# Side-chain edits in a minibinder against sigma-54

The target is the bacterial RNA polymerase subunit sigma-54, or possibly one domain of it.

Target sequence: MMDVKVQAVHFKADQKLVEFCEKKVNKLDLFFDGIIGADIVLKLENDEEKENKIAEIRLSVPSNENLFAKKQARTFEEATDSAIDALRRQLKKYKEKLKAK

Starting binder sequence: SDAEEEYYRQYEEGDDYDWALVALADLFDRMEAAGFRDIGSARSDIARAVRDYGVDNVAAVLFRMHRRGWITRSQLRRLLSFARAAA

All structures and binding outcomes described here are computed predictions, not measurements.

## Trial 1: E13V and D29S

The starting binder is the first working design. E13V replaces its loop residue Glu13, which lies against target Lys99 and forms a salt bridge with it. D29S replaces Asp29 in binder helix 2, which pairs with target Lys24 and Lys27.

As a result of these edits, predicted affinity decreases, and the working design stands. The variant cannot be placed reliably on the target. Removing two acids that face lysines probably costs attraction, but their shares cannot be separated.

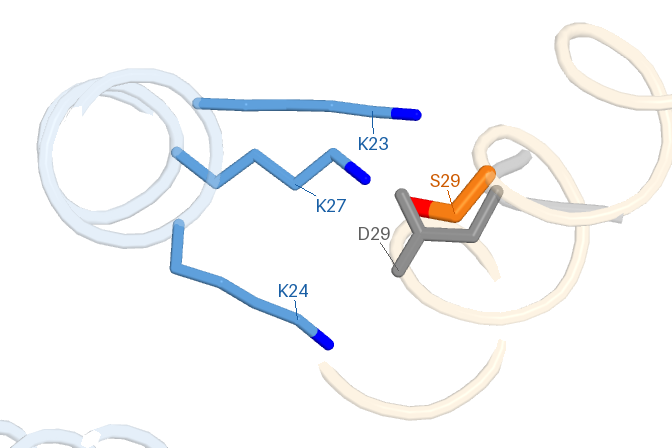
D29S overlaid on the earlier design's pose, with the old side chain in gray, the new one in orange, and target Lys23, Lys24 and Lys27 in blue. Only one of the repeated predictions is pictured each time, with dashes for its possible hydrogen bonds; the description keeps to bonds found in a majority of the models.

## Trial 2: D15T and R68A

Binder Asp15, in helix 2, forms a salt bridge with target Lys92. Binder Arg68, in helix 4, bridges to target Asp29 and Asp33 and rests on Leu30.

If D15T and R68A are introduced, binding is expected to weaken, so neither is kept. No dependable bound arrangement emerges. Each edit removes a charge that complements the target, and either loss could be responsible.

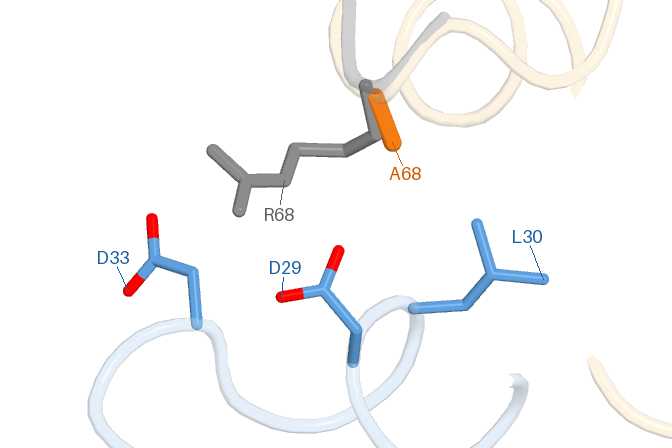
R68A overlaid on the earlier design's pose, with target Asp29, Leu30 and Asp33.

## Trial 3: R64V and M65Q

These edits alter neighbors in binder helix 4. Arg64 hydrogen-bonds to the backbone of target Asp29 and Leu30 and lies against that leucine, which binder Met65 only grazes.

Grafting R64V and M65Q onto the working design loosens its predicted grip, and both are dropped. The variant's position on the target is uncertain. Valine's side chain cannot donate hydrogen bonds, and glutamine puts a polar group near a leucine, so both may contribute.

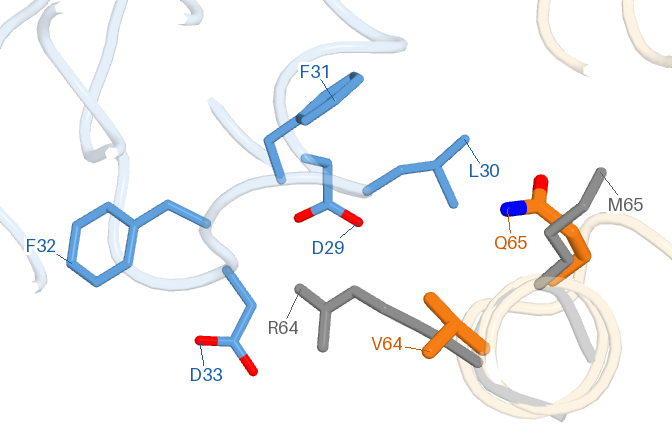
R64V and M65Q overlaid on the earlier design's pose, with target residues Asp29 through Asp33.

## Trial 4: D18F

Asp18, in binder helix 2, forms a salt bridge with target Lys92. The edit exchanges this small acid for an aromatic ring.

Variant D18F is predicted to be strongly affinity-enhancing and becomes the working design. Phe18 nestles against target Phe31, Arg88, Arg89 and Lys92. Arginine and lysine carry their charges on long hydrocarbon stems, which together with Phe31 can line a nonpolar site. Covering that surface appears to be worth much more than the salt bridge.

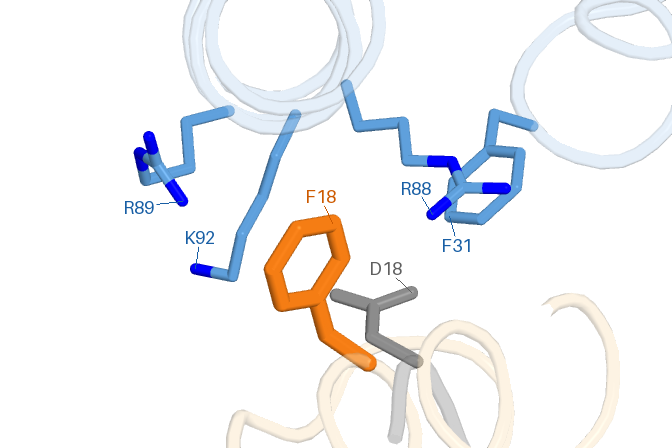
D18F with target Phe31, Arg88, Arg89 and Lys92.

## Trial 5: E13W and D29E

Binder Glu13, the partner of target Lys99, becomes tryptophan. Binder Asp29, paired with target Lys24 and Lys27, keeps its charge and grows by one methylene.

With E13W and D29E, the model suggests a poorer binder than the working design, which stays as it is. Trp13 lies along target Lys95 and Lys99 with no charge to offer. Glu29 still bridges to target Lys24 but merely leans on Lys27. Either lost salt bridge could account for the decline.

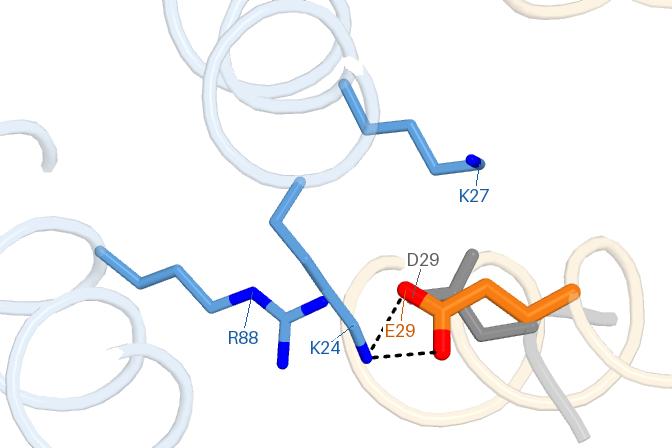
D29E with target Lys24, Lys27 and Arg88.

## Trial 6: E32W

In the working design, Glu32 of helix 2 forms salt bridges with target Lys23 and Lys27. The edit substitutes a bulky, neutral indole.

As a result of E32W, computed affinity falls steeply, and Glu32 is retained. The tryptophan only brushes target Lys27. Unlike the ring at binder position 18, it seems to find no surface that repays the lost charge pairing.

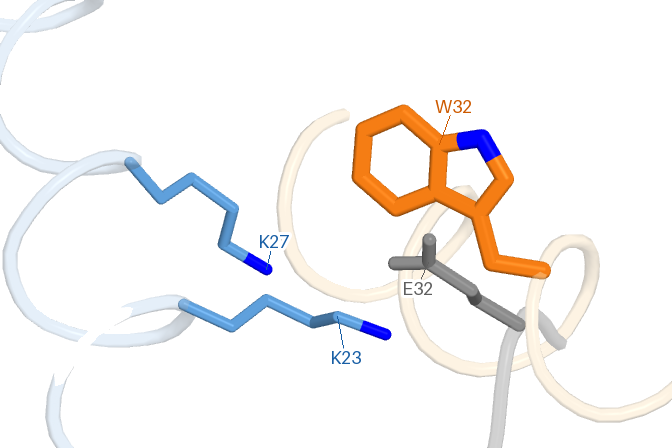
E32W with target Lys23 and Lys27.

## Trial 7: R68K and W70F

Binder Arg68 pairs with target Asp29 and Asp33 and touches Leu30. Trp70, in a nearby binder loop, rests on target Lys27 and Leu30. Each is replaced by a smaller residue of its own class.

If R68K and W70F are introduced, binding is predicted to improve, and both enter the working design. Lys68 keeps both salt bridges and lies against target Asp29 and Leu30, while Phe70 contacts target Asn26, Lys27 and Leu30. Elsewhere, binder Asp29 settles against target Lys24, and binder Glu32 loses its bridge to target Lys23. The smaller pair may seat more closely, though neither edit can be credited alone.

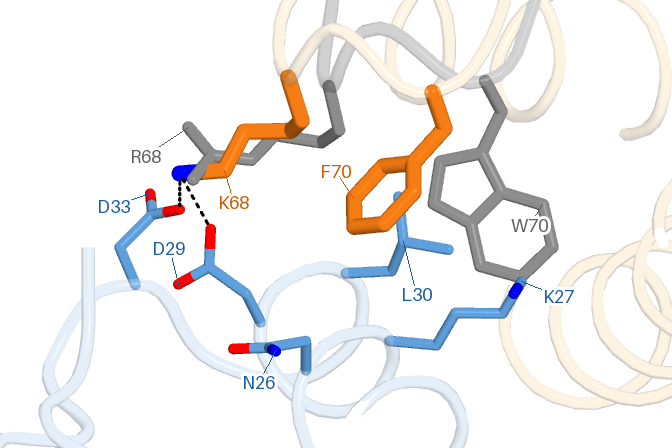
R68K and W70F with target Asn26, Lys27, Asp29, Leu30 and Asp33.

## Trial 8: D29Q

Binder Asp29 now sits against target Lys24 and Lys27 and forms salt bridges with both. Glutamine is longer, polar and uncharged.

Grafting D29Q onto the working design greatly loosens its modelled grip, so the edit is discarded. The variant has no well-defined placement on the target. Because this edit stands alone, it points to the aspartate as important, probably through both its charge and its fit at the two lysines.

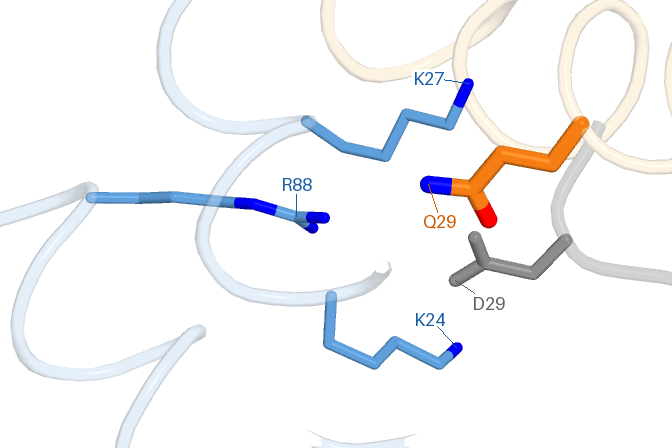
D29Q with target Lys24, Lys27 and Arg88.

## Trial 9: K68N

Binder Lys68 touches target Leu30 and pairs with target Asp29 and Asp33. The edit shortens it to a neutral amide.

Variant K68N is predicted to be affinity-lowering, and Lys68 remains. Asn68 still touches target Leu30 and hydrogen-bonds to the backbone of target Asp29, but both salt bridges disappear. Binder Ala25 also loses contact with target Phe31. A neutral hydrogen bond seems an incomplete substitute for a positive charge beside these acids.

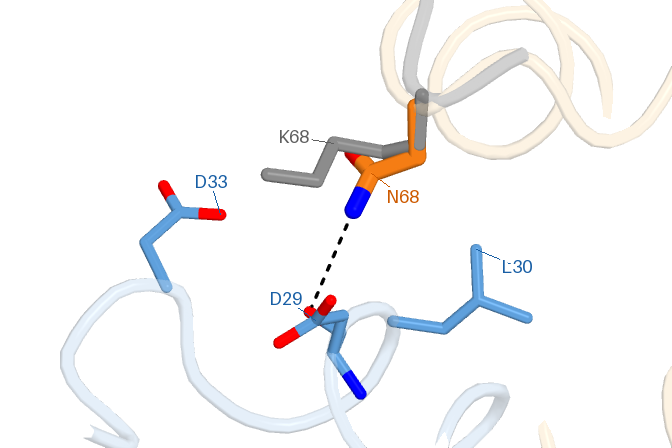
K68N with target Asp29, Leu30 and Asp33.

## Trial 10: A25L and F70R

Ala25, in binder helix 2, touches target Phe31, and binder Phe70 covers target Asn26, Lys27 and Leu30. One edit adds nonpolar bulk and the other a positive charge.

With A25L and F70R, the prediction is a far poorer binder, and neither is carried forward. No trustworthy complex is available to explain why. Leucine may be too large for its space, or arginine may be ill suited to a site beside target Lys27 and Leu30.

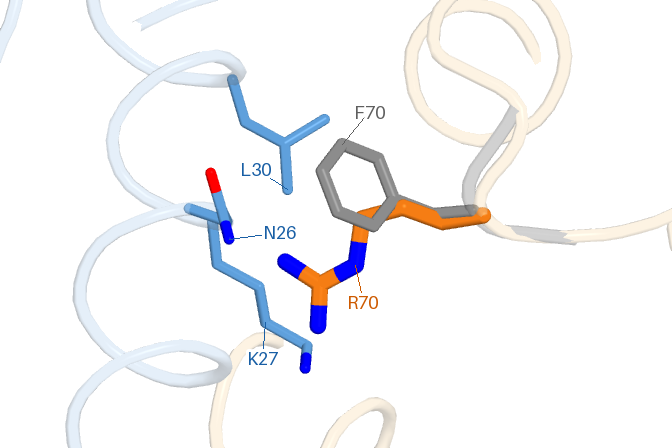
F70R overlaid on the earlier design's pose, with target Asn26, Lys27 and Leu30.

## Trial 11: A25V and F28L

Binder Ala25, against target Phe31, becomes valine. Phe28, one turn along the same helix and currently without a consistent target contact, becomes leucine.

As a result of A25V and F28L, predicted affinity increases, and both join the working design. Val25 reaches target Lys27 as well as Phe31, and Leu28 also lies against Lys27. The two plausibly fill space around the lysine's hydrocarbon stem, although their separate contributions are unknown.

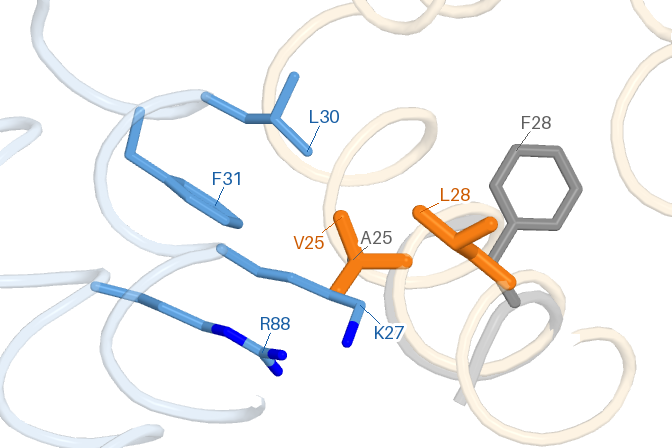
A25V and F28L with target Lys27, Leu30, Phe31 and Arg88.

## Trial 12: W19E

Trp19, in binder helix 2, makes only glancing contact with target Arg89. The edit puts an acid in its place.

If W19E is introduced, binding is expected to stay about the same, and the working design keeps Trp19. Glu19 does form a salt bridge with target Arg89. An ion pair at the rim of an interface competes with water, which may explain why this one adds no clear benefit.

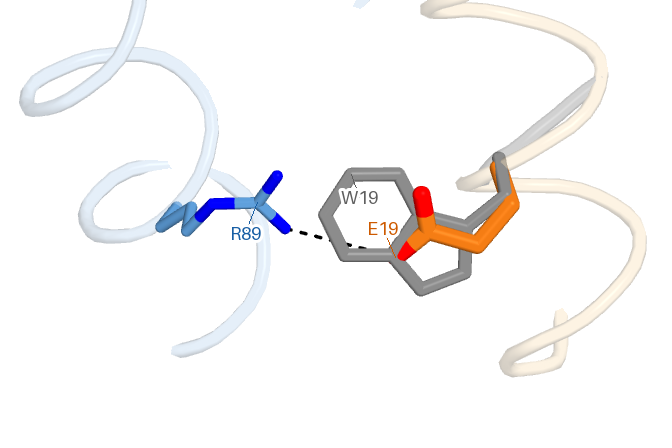
W19E with target Arg89.

## Trial 13: R64F

Binder Arg64 hydrogen-bonds to the backbone of target Asp29 and Leu30, rests on Leu30, and now also pairs with target Asp33. The edit replaces it with a nonpolar ring.

Grafting R64F onto the working design loosens its predicted grip, and the edit is set aside. Phe64 retains only the packing against target Leu30. Binder Met65 loses touch with that leucine, and binder Lys68 loses its packing against target Asp29 and its bridge to Asp33. The cost may reflect disturbed neighbors as well as the arginine's own lost bonds.

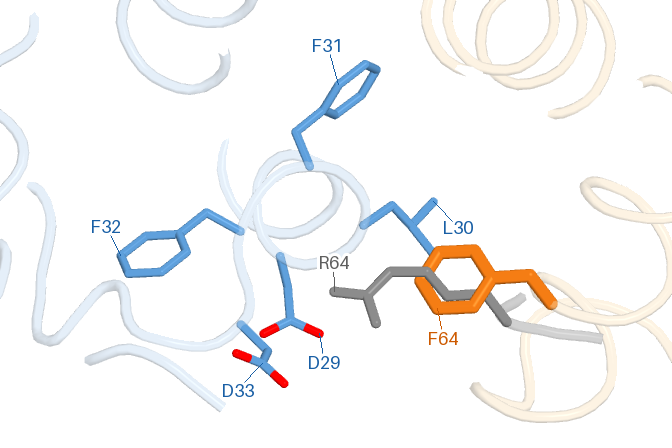
R64F with target residues Asp29 through Asp33.

## Trial 14: E13Q and W19Y

E13Q neutralizes the binder loop acid paired with target Lys99. W19Y shrinks the binder ring that skims target Arg89.

The variant is predicted to be affinity-preserving, and the working design is unchanged. Gln13 scarcely reaches target Lys99, and Tyr19 has no persistent partner. The salt bridge from binder position 13 therefore looks dispensable, hinting that position 29 mattered more in trials 1 and 5.

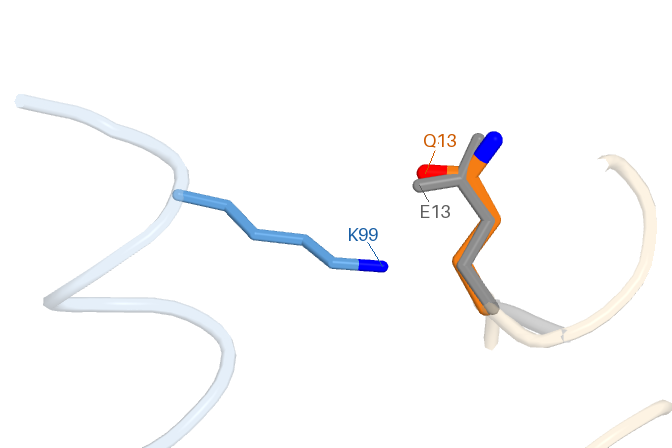
E13Q with target Lys99.

## Trial 15: L21V and D26S

Both edits shorten side chains in binder helix 2. Leu21 rests on target Leu30 and Phe31, and Asp26 forms a salt bridge with target Arg88.

With L21V and D26S, the model indicates a much poorer binder, so both are dropped. Val21 touches the same two residues, but Ser26 has no lasting contact. Binder Phe18, Val25 and Asp29 lose packing against target Arg89, Lys27 and Lys24, respectively. New backbone hydrogen bonds, linking binder Glu13 to target Lys99 and binder Tyr17 to target Leu30, apparently do not compensate. The missing bridge, the shorter hydrophobe or both may shift the helix.

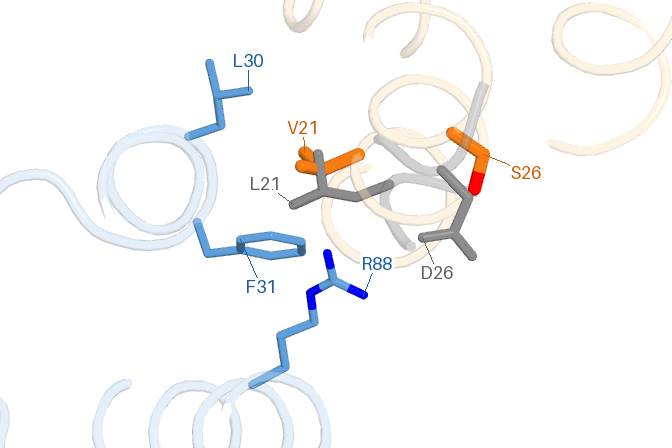
L21V and D26S with target Leu30, Phe31 and Arg88.

## Trial 16: R64L and K68R

Binder Arg64, which bonds to the target backbone at Asp29 and Leu30 and pairs with Asp33, becomes leucine. Binder Lys68, paired with target Asp29 and Asp33, returns to arginine.

As a result of R64L and K68R, computed affinity holds about level, and neither is adopted. Leu64 contacts only target Leu30, and binder Phe70 parts from target Asn26. Arg68, however, bridges to both target acids and hydrogen-bonds to the backbone of target Asp29. It may take over part of the role of Arg64.

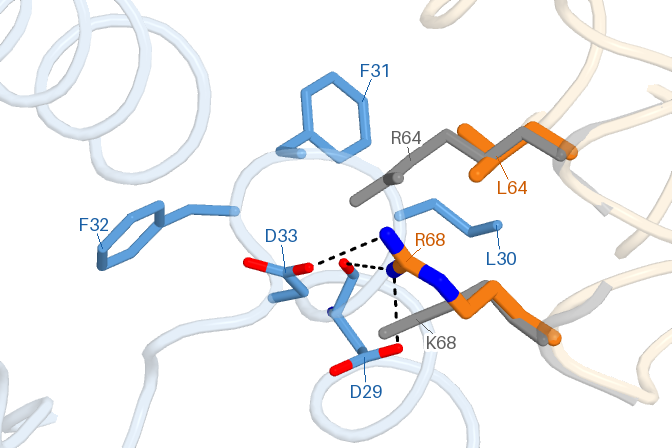
R64L and K68R with target residues Asp29 through Asp33.

## Trial 17: W19E and D52R

Binder Trp19, lightly touching target Arg89, again becomes glutamate. D52R reverses a charge in binder helix 3 that has no regular contact with the target.

If both edits are introduced, predicted binding stays about the same, and the working design stands. Neither new residue engages the target consistently. The bridge to target Arg89 seen in trial 12 does not recur, which suggests that it is marginal.

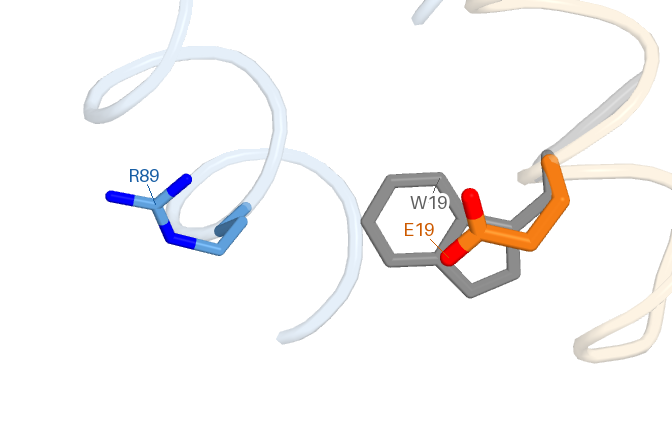
W19E with target Arg89.

## Trial 18: D29W

This edit places a large aromatic side chain where binder Asp29 pairs with target Lys24 and Lys27.

Grafting D29W onto the working design loosens its modelled grip, and Asp29 is kept. Trp29 lies against target Phe20, Lys23 and Lys24, but both salt bridges are gone. Binder Phe18 also loses target Arg89, and binder Phe70 loses target Asn26. The new packing may partly offset the missing charge, yet no variant that replaces this aspartate matches its parent.

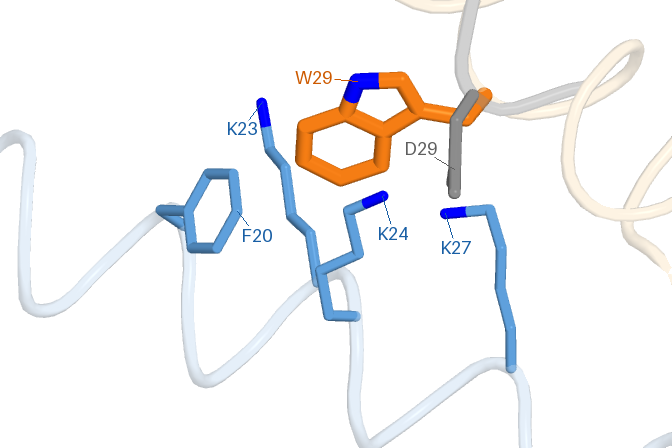
D29W with target Phe20, Lys23, Lys24 and Lys27.

## Trial 19: D15Y and E32K

Binder Asp15 pairs with target Lys92 while lying near the like charge of target Glu96. Binder Glu32 pairs with target Lys27. The edits neutralize the first acid and reverse the charge of the second.

The variant is predicted to be strongly affinity-lowering and is not kept. Tyr15 only grazes target Lys92, and Lys32 finds no stable partner. Binder Phe18 and Val25 lose packing against target Arg89 and Lys27, and binder Asp26 loses its bridge to target Arg88. Losing the acid at position 32 is a plausible cause, consistent with trial 6, but D15Y may also contribute.

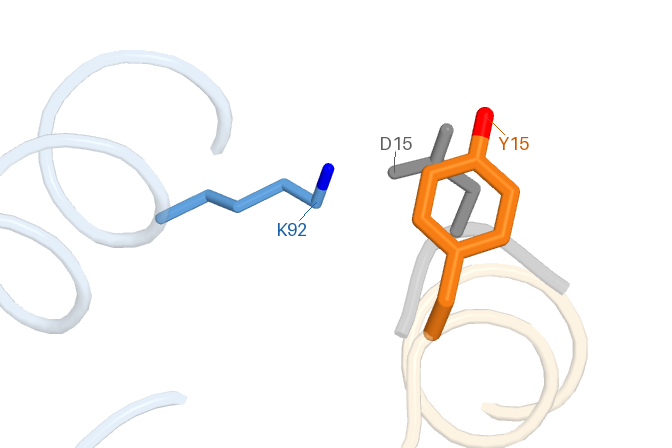
D15Y with target Lys92.

## The final design

The best design of the series is the working design from trial 11. It carries D18F, A25V, F28L, R68K and W70F, and is predicted to bind far better than the start, with a confidently modelled interface.

Final binder sequence: SDAEEEYYRQYEEGDDYFWALVALVDLLDRMEAAGFRDIGSARSDIARAVRDYGVDNVAAVLFRMHRKGFITRSQLRRLLSFARAAA

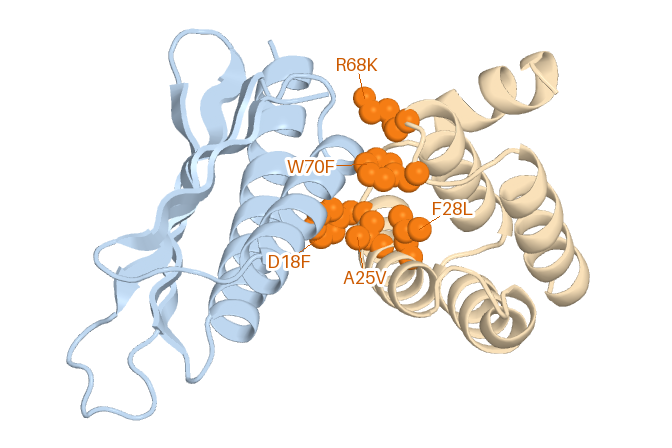
The whole final complex, with the target in pale blue, the binder in pale orange, and side chains that differ from the start as orange spheres.

## What this target wants from a binder

The predictions favor a nonpolar center over target Leu30 and Phe31, bordered by complementary charges. The clearest gain comes from phenylalanine at binder position 18, lying among target Phe31, Arg88, Arg89 and Lys92. Binder Leu21, Val22, Val25, Leu28, Met65 and Phe70 complete the nonpolar face and extend it over target Lys27.

Along binder helix 2, acids are favored opposite the target's basic residues. Single edits support Asp29, facing target Lys24 and Lys27, and Glu32, facing target Lys27. Support for binder Asp15 and Asp26 comes only from paired edits. Binder helix 4 needs positive charge toward target Asp29 and Asp33, supplied by Arg64 with Lys68, or about equally well by Arg68 beside Leu64. Binder positions 13, 19 and 52 appear to tolerate some change.

The predictions disfavor replacing the acids at binder positions 29 and 32, neutralizing position 68, and putting phenylalanine at position 64. The pairs A25L with F70R and L21V with D26S also fare very poorly. Trading a salt bridge for a ring pays only at position 18 in this series, where the ring adjoins the nonpolar center.